Side-chain changes in a minibinder against an HPt domain-containing protein

The surface covered by the binder is a mostly helical face of an HPt domain-containing protein from Steroidobacteraceae. One stretch near the N-terminus presents aliphatic side chains among lysine and arginines. A later stretch presents small glycine, serine and alanine residues beside a methionine and a leucine, with polar residues on either side.

Target sequence: MASGPDELRAKMVQIAGRYIERVTREVVQLKTLVDNAASGNLDVVREIETLTHRMHGSGAMLQFHEISGCAGEMERLAASFVASGTVDQPRMVEALANLQTAIDKAVAARSAG

Starting binder sequence: SEEFANRVISIKGNEALKLAESKGAKSKEEIEKIVKDFYQKNKKVISKPVYEFMLSNTIFLFEFARFI

The two are predicted to dock like this:
Amino acid sequence: MASGPDELRAKMVQIAGRYIERVTREVVQLKTLVDNAASGNLDVVREIETLTHRMHGSGAMLQFHEISGCAGEMERLAASFVASGTVDQPRMVEALANLQTAIDKAVAARSAG
Amino acid sequence: SEEFANRVISIKGNEALKLAESKGAKSKEEIEKIVKDFYQKNKKVISKPVYEFMLSNTIFLFEFARFI
């Protein structure tokens, strides 16, 4: 049985692992939403904003800084599109690719350790 | 600034999450009490909006990670 500090560390690793599993699934949802955003539908963009807001905040708290930063950029883009009423879907596609790369890096890093 | 707020969330949010886990929080109510107490002790650096953001994300992580 792990001691108090070792037990906490192990549980934090479990939380981080579940976060990675979840954002891996959520990026698939984001791909569909970003594709649908091409129509200019602001409700789709609001869904993107909501999903990326959560990824950003939880990622920051779990020290996944690259994932958090990329999700935060997507969130800021989504917020700006809602505010302007104009969707720049290609910029959202680029932001999504960056987020996917950040997630892939985190998955690779955890597999190596 | 936004950059400062993000840094506070990263550092203090991580501390609050670790605290809730170390105390064996099993419910949303227990998490709320722990994170609120943490916020009160750190009011000099944690604004109310940052606190609300930290609380929401701590609850989310516990519920979806099925720690409870």
């Amino acid at each position: 049985m792990a001691s108090g500090p070792d037990e906490l560390r192990a549980k934090m690793v479990q939380i981080a692992g579940r976060y990675i599993e979840r954002v891996t699934r959520e990026v698939v949802q984001l791909k569909t939403l970003v594709d649908n955003a091409a129509s200019g539908n602001l409700d789709v963009v609001r869904e993107i904003e909501t999903l990326t807001h959560r990824m950003h905040g939880s990622g920051a708290m779990l020290q996944f800084h690259e994932i958090s930063g990329c999700a935060g950029e997507m969130e800021r883009l989504a917020a700006s599109f809602v505010a302007s009423g104009t969707v720049d879907q290609p910029r959202m596609v680029e932001a999504l690719a960056n987020l996917q790369t950040a997630i892939d890096k985190a998955v690779a890093a955890r597999s190596a350790g | 600034s936004e950059e400062f707020a993000n840094r506070v969330i990263s550092i203090k949010g991580n501390e609050a999450l670790k605290l809730a886990e170390s105390k064996g929080a099993k419910s949303k109510e227990e998490i709320e009490k722990i994170v609120k107490d943490f916020y009160q002790k750190n009011k000099k650096v944690i604004s109310k909006p940052v606190y609300e953001f930290m609380l929401s994300n701590t609850i989310f992580l516990f519920e979806f990670a099925r720690f409870i």

The 68-residue minibinder meets this face mainly with helices 1 and 3. All structures and effects here come from a structure prediction model, and real binding may differ. Each variant is made from and compared with the template, the best design so far, and every change is in the binder.

The first variant, N14T in helix 1, is computed to be strongly unfavorable. N14 hydrogen-bonds to the backbone of target M61 and rests against Q63; with threonine, the binder has no reliable placement. The shorter, branched side chain probably cannot reach that backbone as the amide does. N14 stays.

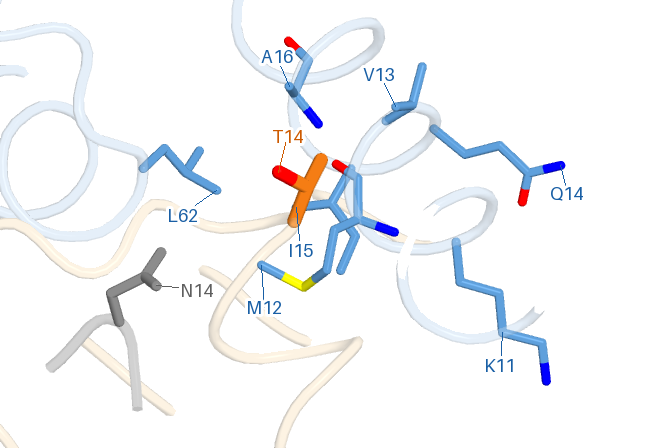
N14T overlaid on the template's pose, with the old side chain gray, the new one orange, and target residues including M12, I15 and L62 blue. These views use one predicted model apiece and draw its polar contacts as dashes; the text goes by what most predictions agree on, which may be fewer bonds.

For E2A, at the start of helix 1, the predicted effect is strongly negative. Alanine cannot make E2's salt bridge to target R76, and the modelled complex becomes uncertain. This suggests that the charge pair helps locate the end of the helix, and the template keeps it.

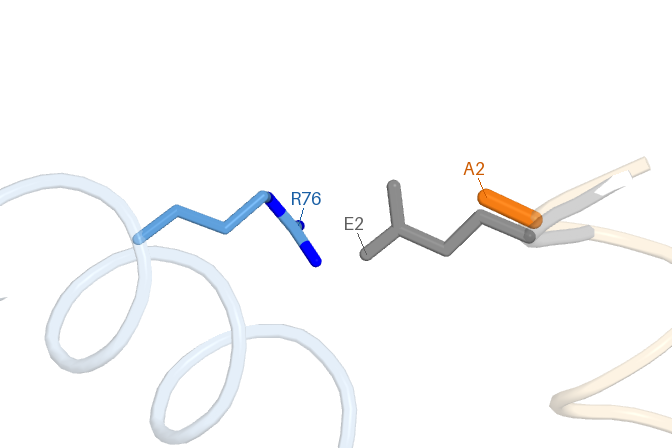
E2A overlaid on the template's pose, beside target R76.

S10L, in helix 1, has a large negative predicted effect. S10 sits against target A60, hydrogen-bonds to its backbone, and bonds to target Q63 through both side chain and backbone. The leucine variant finds no dependable position, plausibly because it loses the hydroxyl and adds bulk where the chains come close. It is set aside.

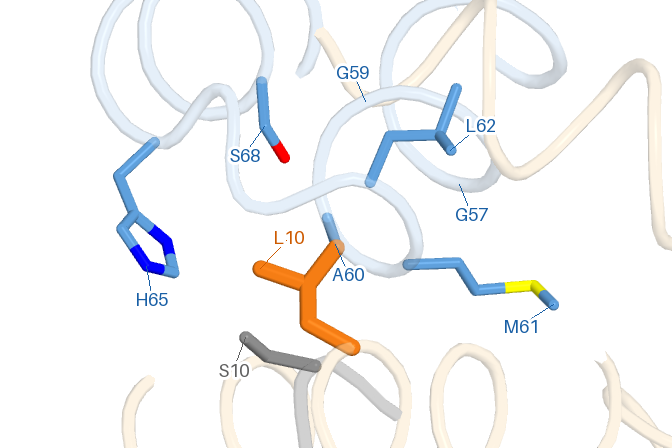
S10L overlaid on the template's pose, near target A60, M61 and H65.

Together, G13M in helix 1 and A65D in helix 3 are computed to be highly unfavorable. In the template, G13 just grazes target M61, and the A65 backbone hydrogen-bonds to target R18. The variant's interface is too uncertain to read. Methionine may crowd the target, or aspartate may bring charge too near the nonpolar target I15, but the two cannot be separated. Neither is kept.

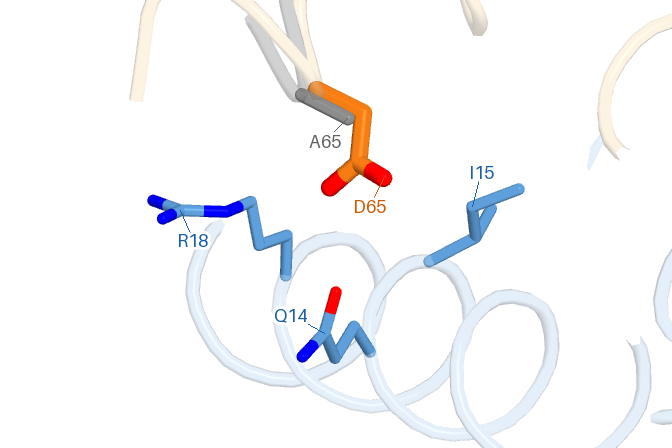
A65D overlaid on the template's pose, with target Q14, I15 and R18.

The predicted effect of N6D, in helix 1, is strongly negative. N6 hydrogen-bonds to target H56, whereas aspartate yields no trustworthy complex. The two side chains are nearly the same shape, so the lost hydrogen-bond donor or the added charge is the likely cause. N6 remains.

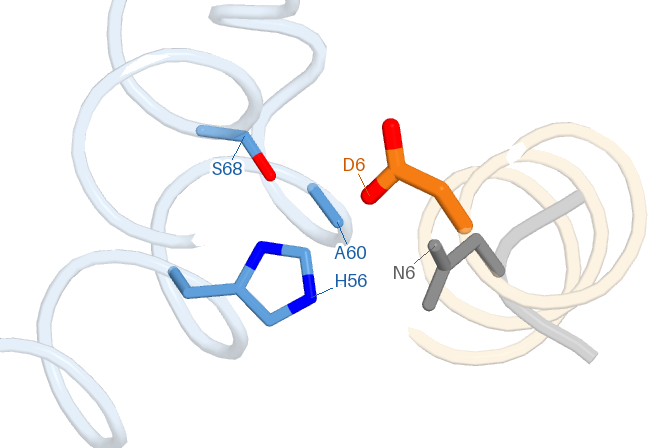
N6D overlaid on the template's pose, with target H56, A60 and S68.

A variant combining F60I and F64P in helix 3 is computed to be very unfavorable. F60 lies against target R22 and R54, and F64 against R22; without these rings the binder's position is unresolved. Isoleucine offers less flat surface to an arginine, and proline tends to disrupt a helix, so either could be responsible. The template is unchanged.

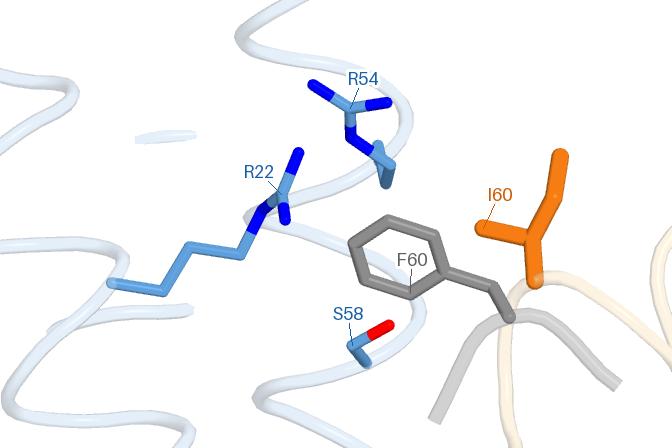
F60I overlaid on the template's pose, with target R22, R54 and S58.

With L17V and K18Y in helix 1, the predicted effect is large and negative. L17 nestles against target M12 and L62, while K18 runs along target L8 and M12. No reliable contacts emerge for the replacements. Valine may be too short for this nonpolar patch, or tyrosine too bulky, and both are dropped.

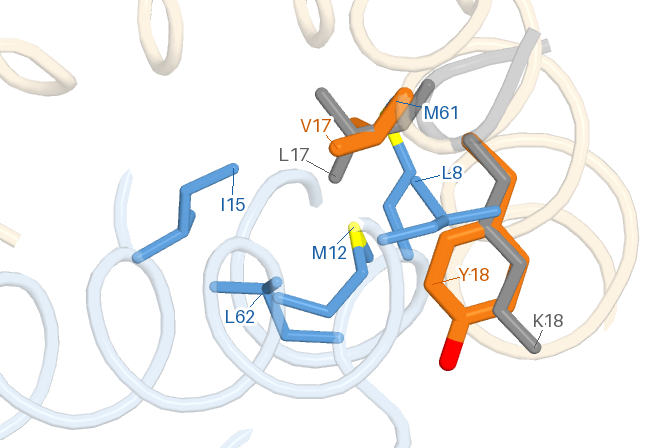
L17V and K18Y overlaid on the template's pose, near target L8, M12 and L62.

F53L, in helix 3, is computed to be favorable. Phenylalanine presses against target H53 and G57, whereas leucine only brushes H53. Farther along the helix, binder L61 gains contact with target I15, so the smaller side chain may let helix 3 settle differently. This variant becomes the template.

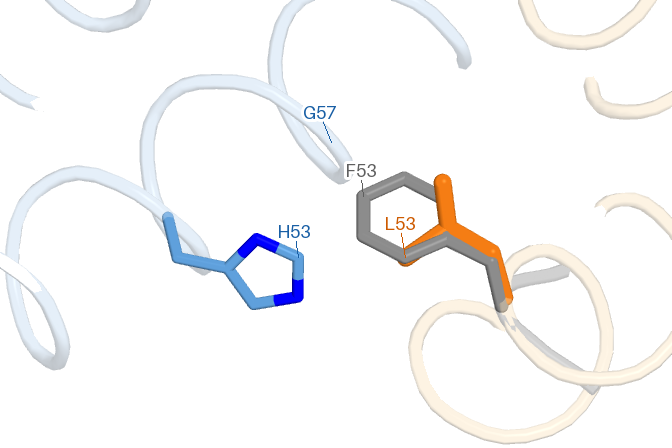
F53L with target H53 and G57.

I9L, in helix 1, has a strongly negative predicted effect. I9 makes only glancing contact with target G57, A60 and M61, yet the leucine variant cannot be placed with confidence. Those light contacts do not explain so large an effect. The template retains I9.

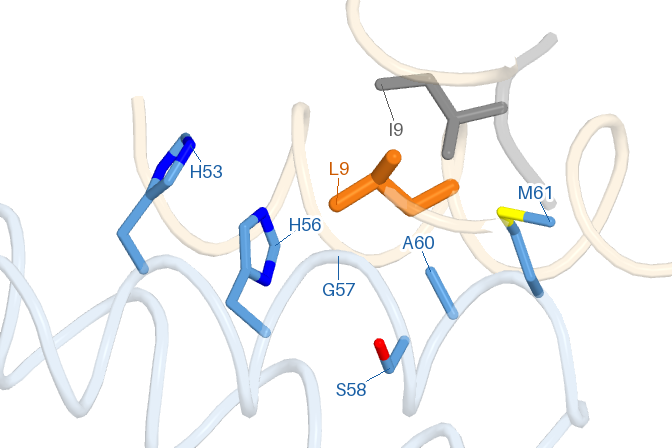
I9L overlaid on the template's pose, near target G57, A60 and M61.

For R66G, in the loop after helix 3, the predicted effect is positive. Neither residue has a persistent contact with the target, so the contacts offer no explanation. Greater loop flexibility, or less positive charge near a basic surface, might contribute. R66G joins F53L in the template.

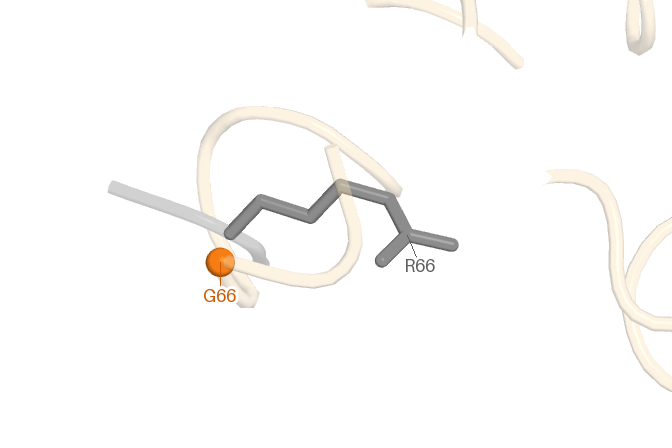
R66G, with no target residue near enough to be drawn.

Next along the loop, F67L is computed to be unfavorable. The ring spans target K11, Q14 and I15, while leucine reaches only I15. Binder A65 gains a backbone hydrogen bond to target Q14 and contact with target R18, but binder F60 loses contact with target S58. The gains apparently fall short of the losses, and F67 stays.

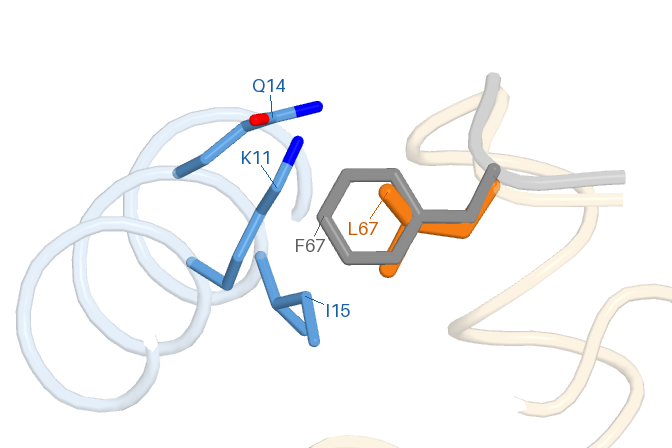
F67L with target K11, Q14 and I15.

Pairing S10F in helix 1 with L53T in helix 3 gives a strongly negative predicted effect. F10 leans on target Q63 and H65, but the serine's hydrogen bonds to A60 and Q63 are gone. T53 loses even leucine's faint contact with target H53. The missing bonds are a plausible cause, although this pair isolates neither change. Both are discarded.

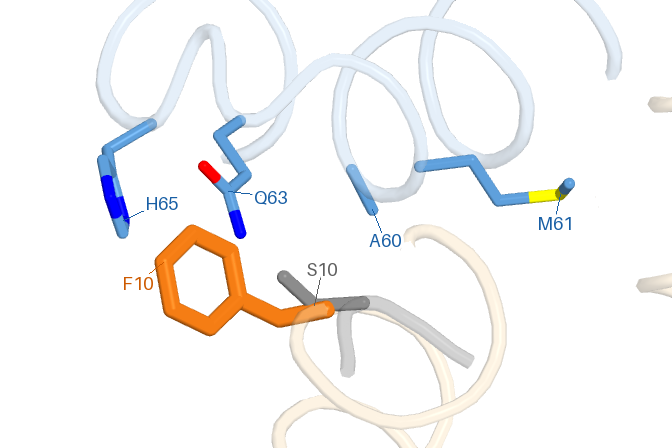
S10F with target A60, M61, Q63 and H65.

S10T by itself is computed to be highly unfavorable. Threonine keeps a hydroxyl, yet makes none of serine's hydrogen bonds and only skims target A60, M61, Q63 and H65. In helix 3, F60 loses target R22 and S58, and F64 loses target R18. As leucine also fares badly here, the site seems to have little room beyond a serine, and one extra methyl may shift the binder. S10 is retained.

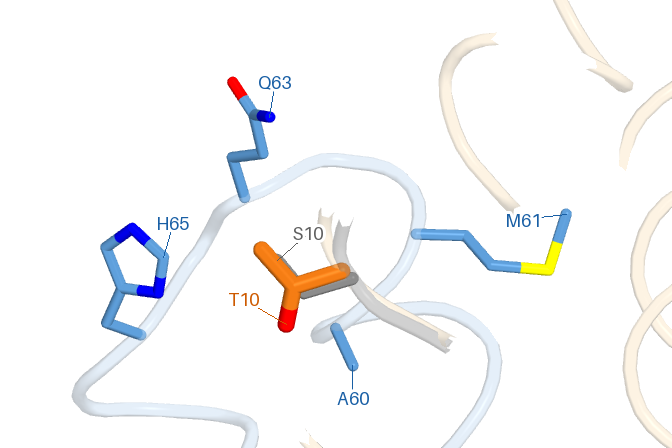
S10T with target A60, M61, Q63 and H65.

The predicted effect of L61Y, in helix 3, is strongly negative. L61 fits among target I15, Y19, S58 and L62, and tyrosine leaves the binder without a well-defined position. A longer, rigid ring with a polar tip probably does not fit this largely nonpolar hollow. Leucine stays.

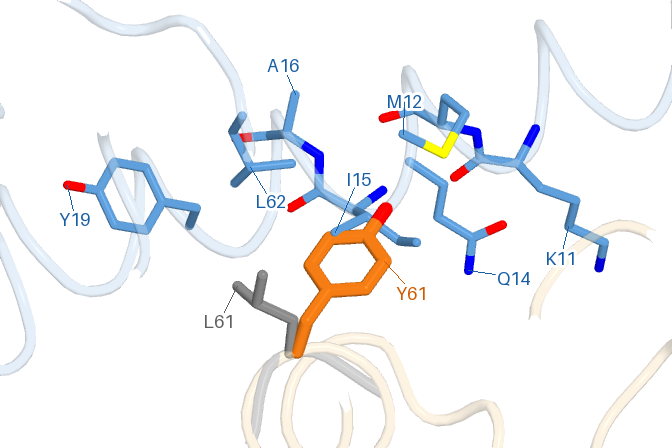
L61Y overlaid on the template's pose, near target I15, Y19 and L62.

S22T in helix 1 and A65Q in helix 3 are jointly computed to be very unfavorable. S22 lightly touches target A2 and L8, and in this template A65 rests on target I15. The variant's arrangement is uncertain. Glutamine may be too large and polar beside I15, but threonine could also contribute. Neither is carried forward.

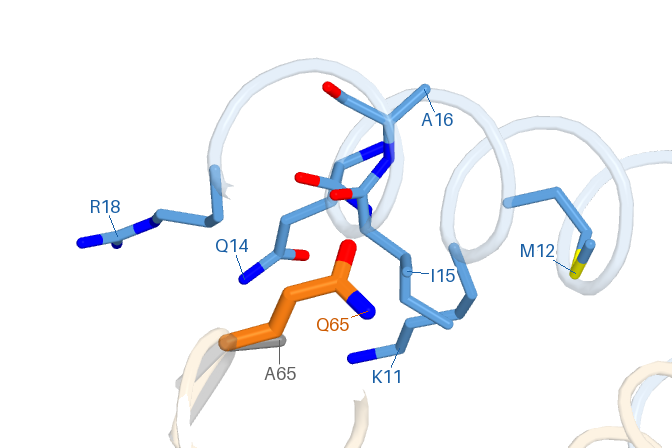
A65Q overlaid on the template's pose, near target Q14, I15 and R18.

E2Q with G13F, both in helix 1, has a large negative predicted effect. Neutral glutamine cannot replace the salt bridge to target R76, and phenylalanine adds a ring where glycine just meets target M61. Either could explain why no convincing complex is modelled. The template stands.

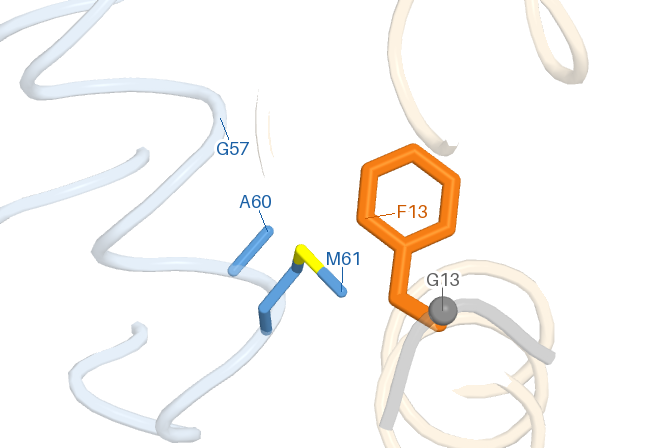
G13F with target G57, A60 and M61.

The combination of I9L in helix 1 and F64I in helix 3 is computed to be strongly favorable. L9 now packs against target G57, A60 and M61, which isoleucine only grazes. Where F64 contacts target R18 and R22, I64 contacts R18 and Y19 and adds a backbone hydrogen bond to R18. The binder's A65 backbone also gains a bond to target Q14. Since I9L alone is strongly unfavorable before R66G enters the template, its effect appears to depend on context; F64I is never tested alone. The gain belongs to the pair, and both are kept.

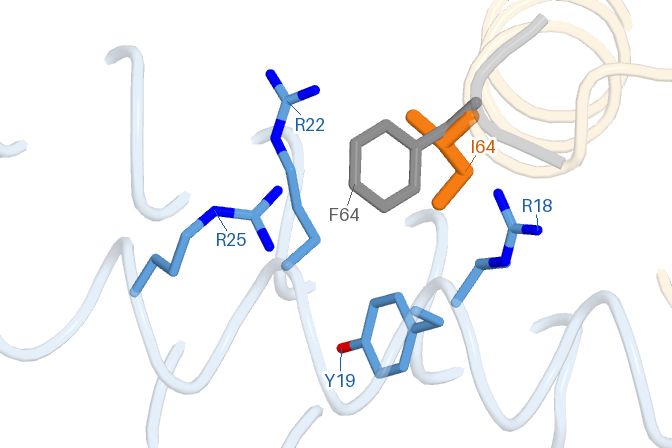
F64I with target R18, Y19, R22 and R25.

This last variant, carrying I9L, F53L, F64I and R66G, is the best overall. It ranks far above the starting design, and its interface is predicted with confidence.

Final binder sequence: SEEFANRVLSIKGNEALKLAESKGAKSKEEIEKIVKDFYQKNKKVISKPVYELMLSNTIFLFEIAGFI

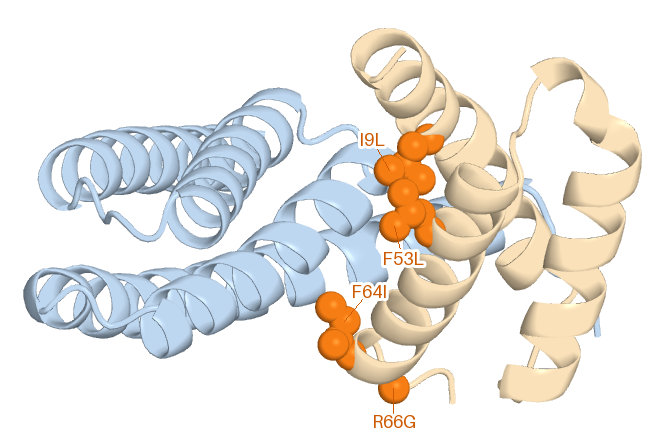
The whole final complex, with the target pale blue, the binder pale orange, and side chains that differ from the start as orange spheres.

Against this target, the predictions favor closely fitted polar groups along binder helix 1: glutamate at 2 for target R76, asparagine at 6 for H56, serine at 10 for A60 and Q63, and asparagine at 14 for the M61 backbone. Even near matches such as N6D and S10T are costly. Farther along, binder L17, K18 and E21 cover the patch formed by target L8, K11, M12 and L62.

On helix 3 and the following loop, they favor leucine at 61 for the hollow around target I15 and L62, and phenylalanine at 67 across target K11, Q14 and I15. The best design also keeps binder N57 hydrogen-bonded to target S58 and binder F60 against target R22 and R54, though neither is tested alone. Leucine is preferred to phenylalanine at 53, glycine to arginine at 66, and leucine at 9 is favored in company with isoleucine at 64. The predictions argue against added bulk at binder positions 10 and 61 and, on the weaker evidence of paired changes, against large residues at 13, larger polar residues at 65 and proline at 64.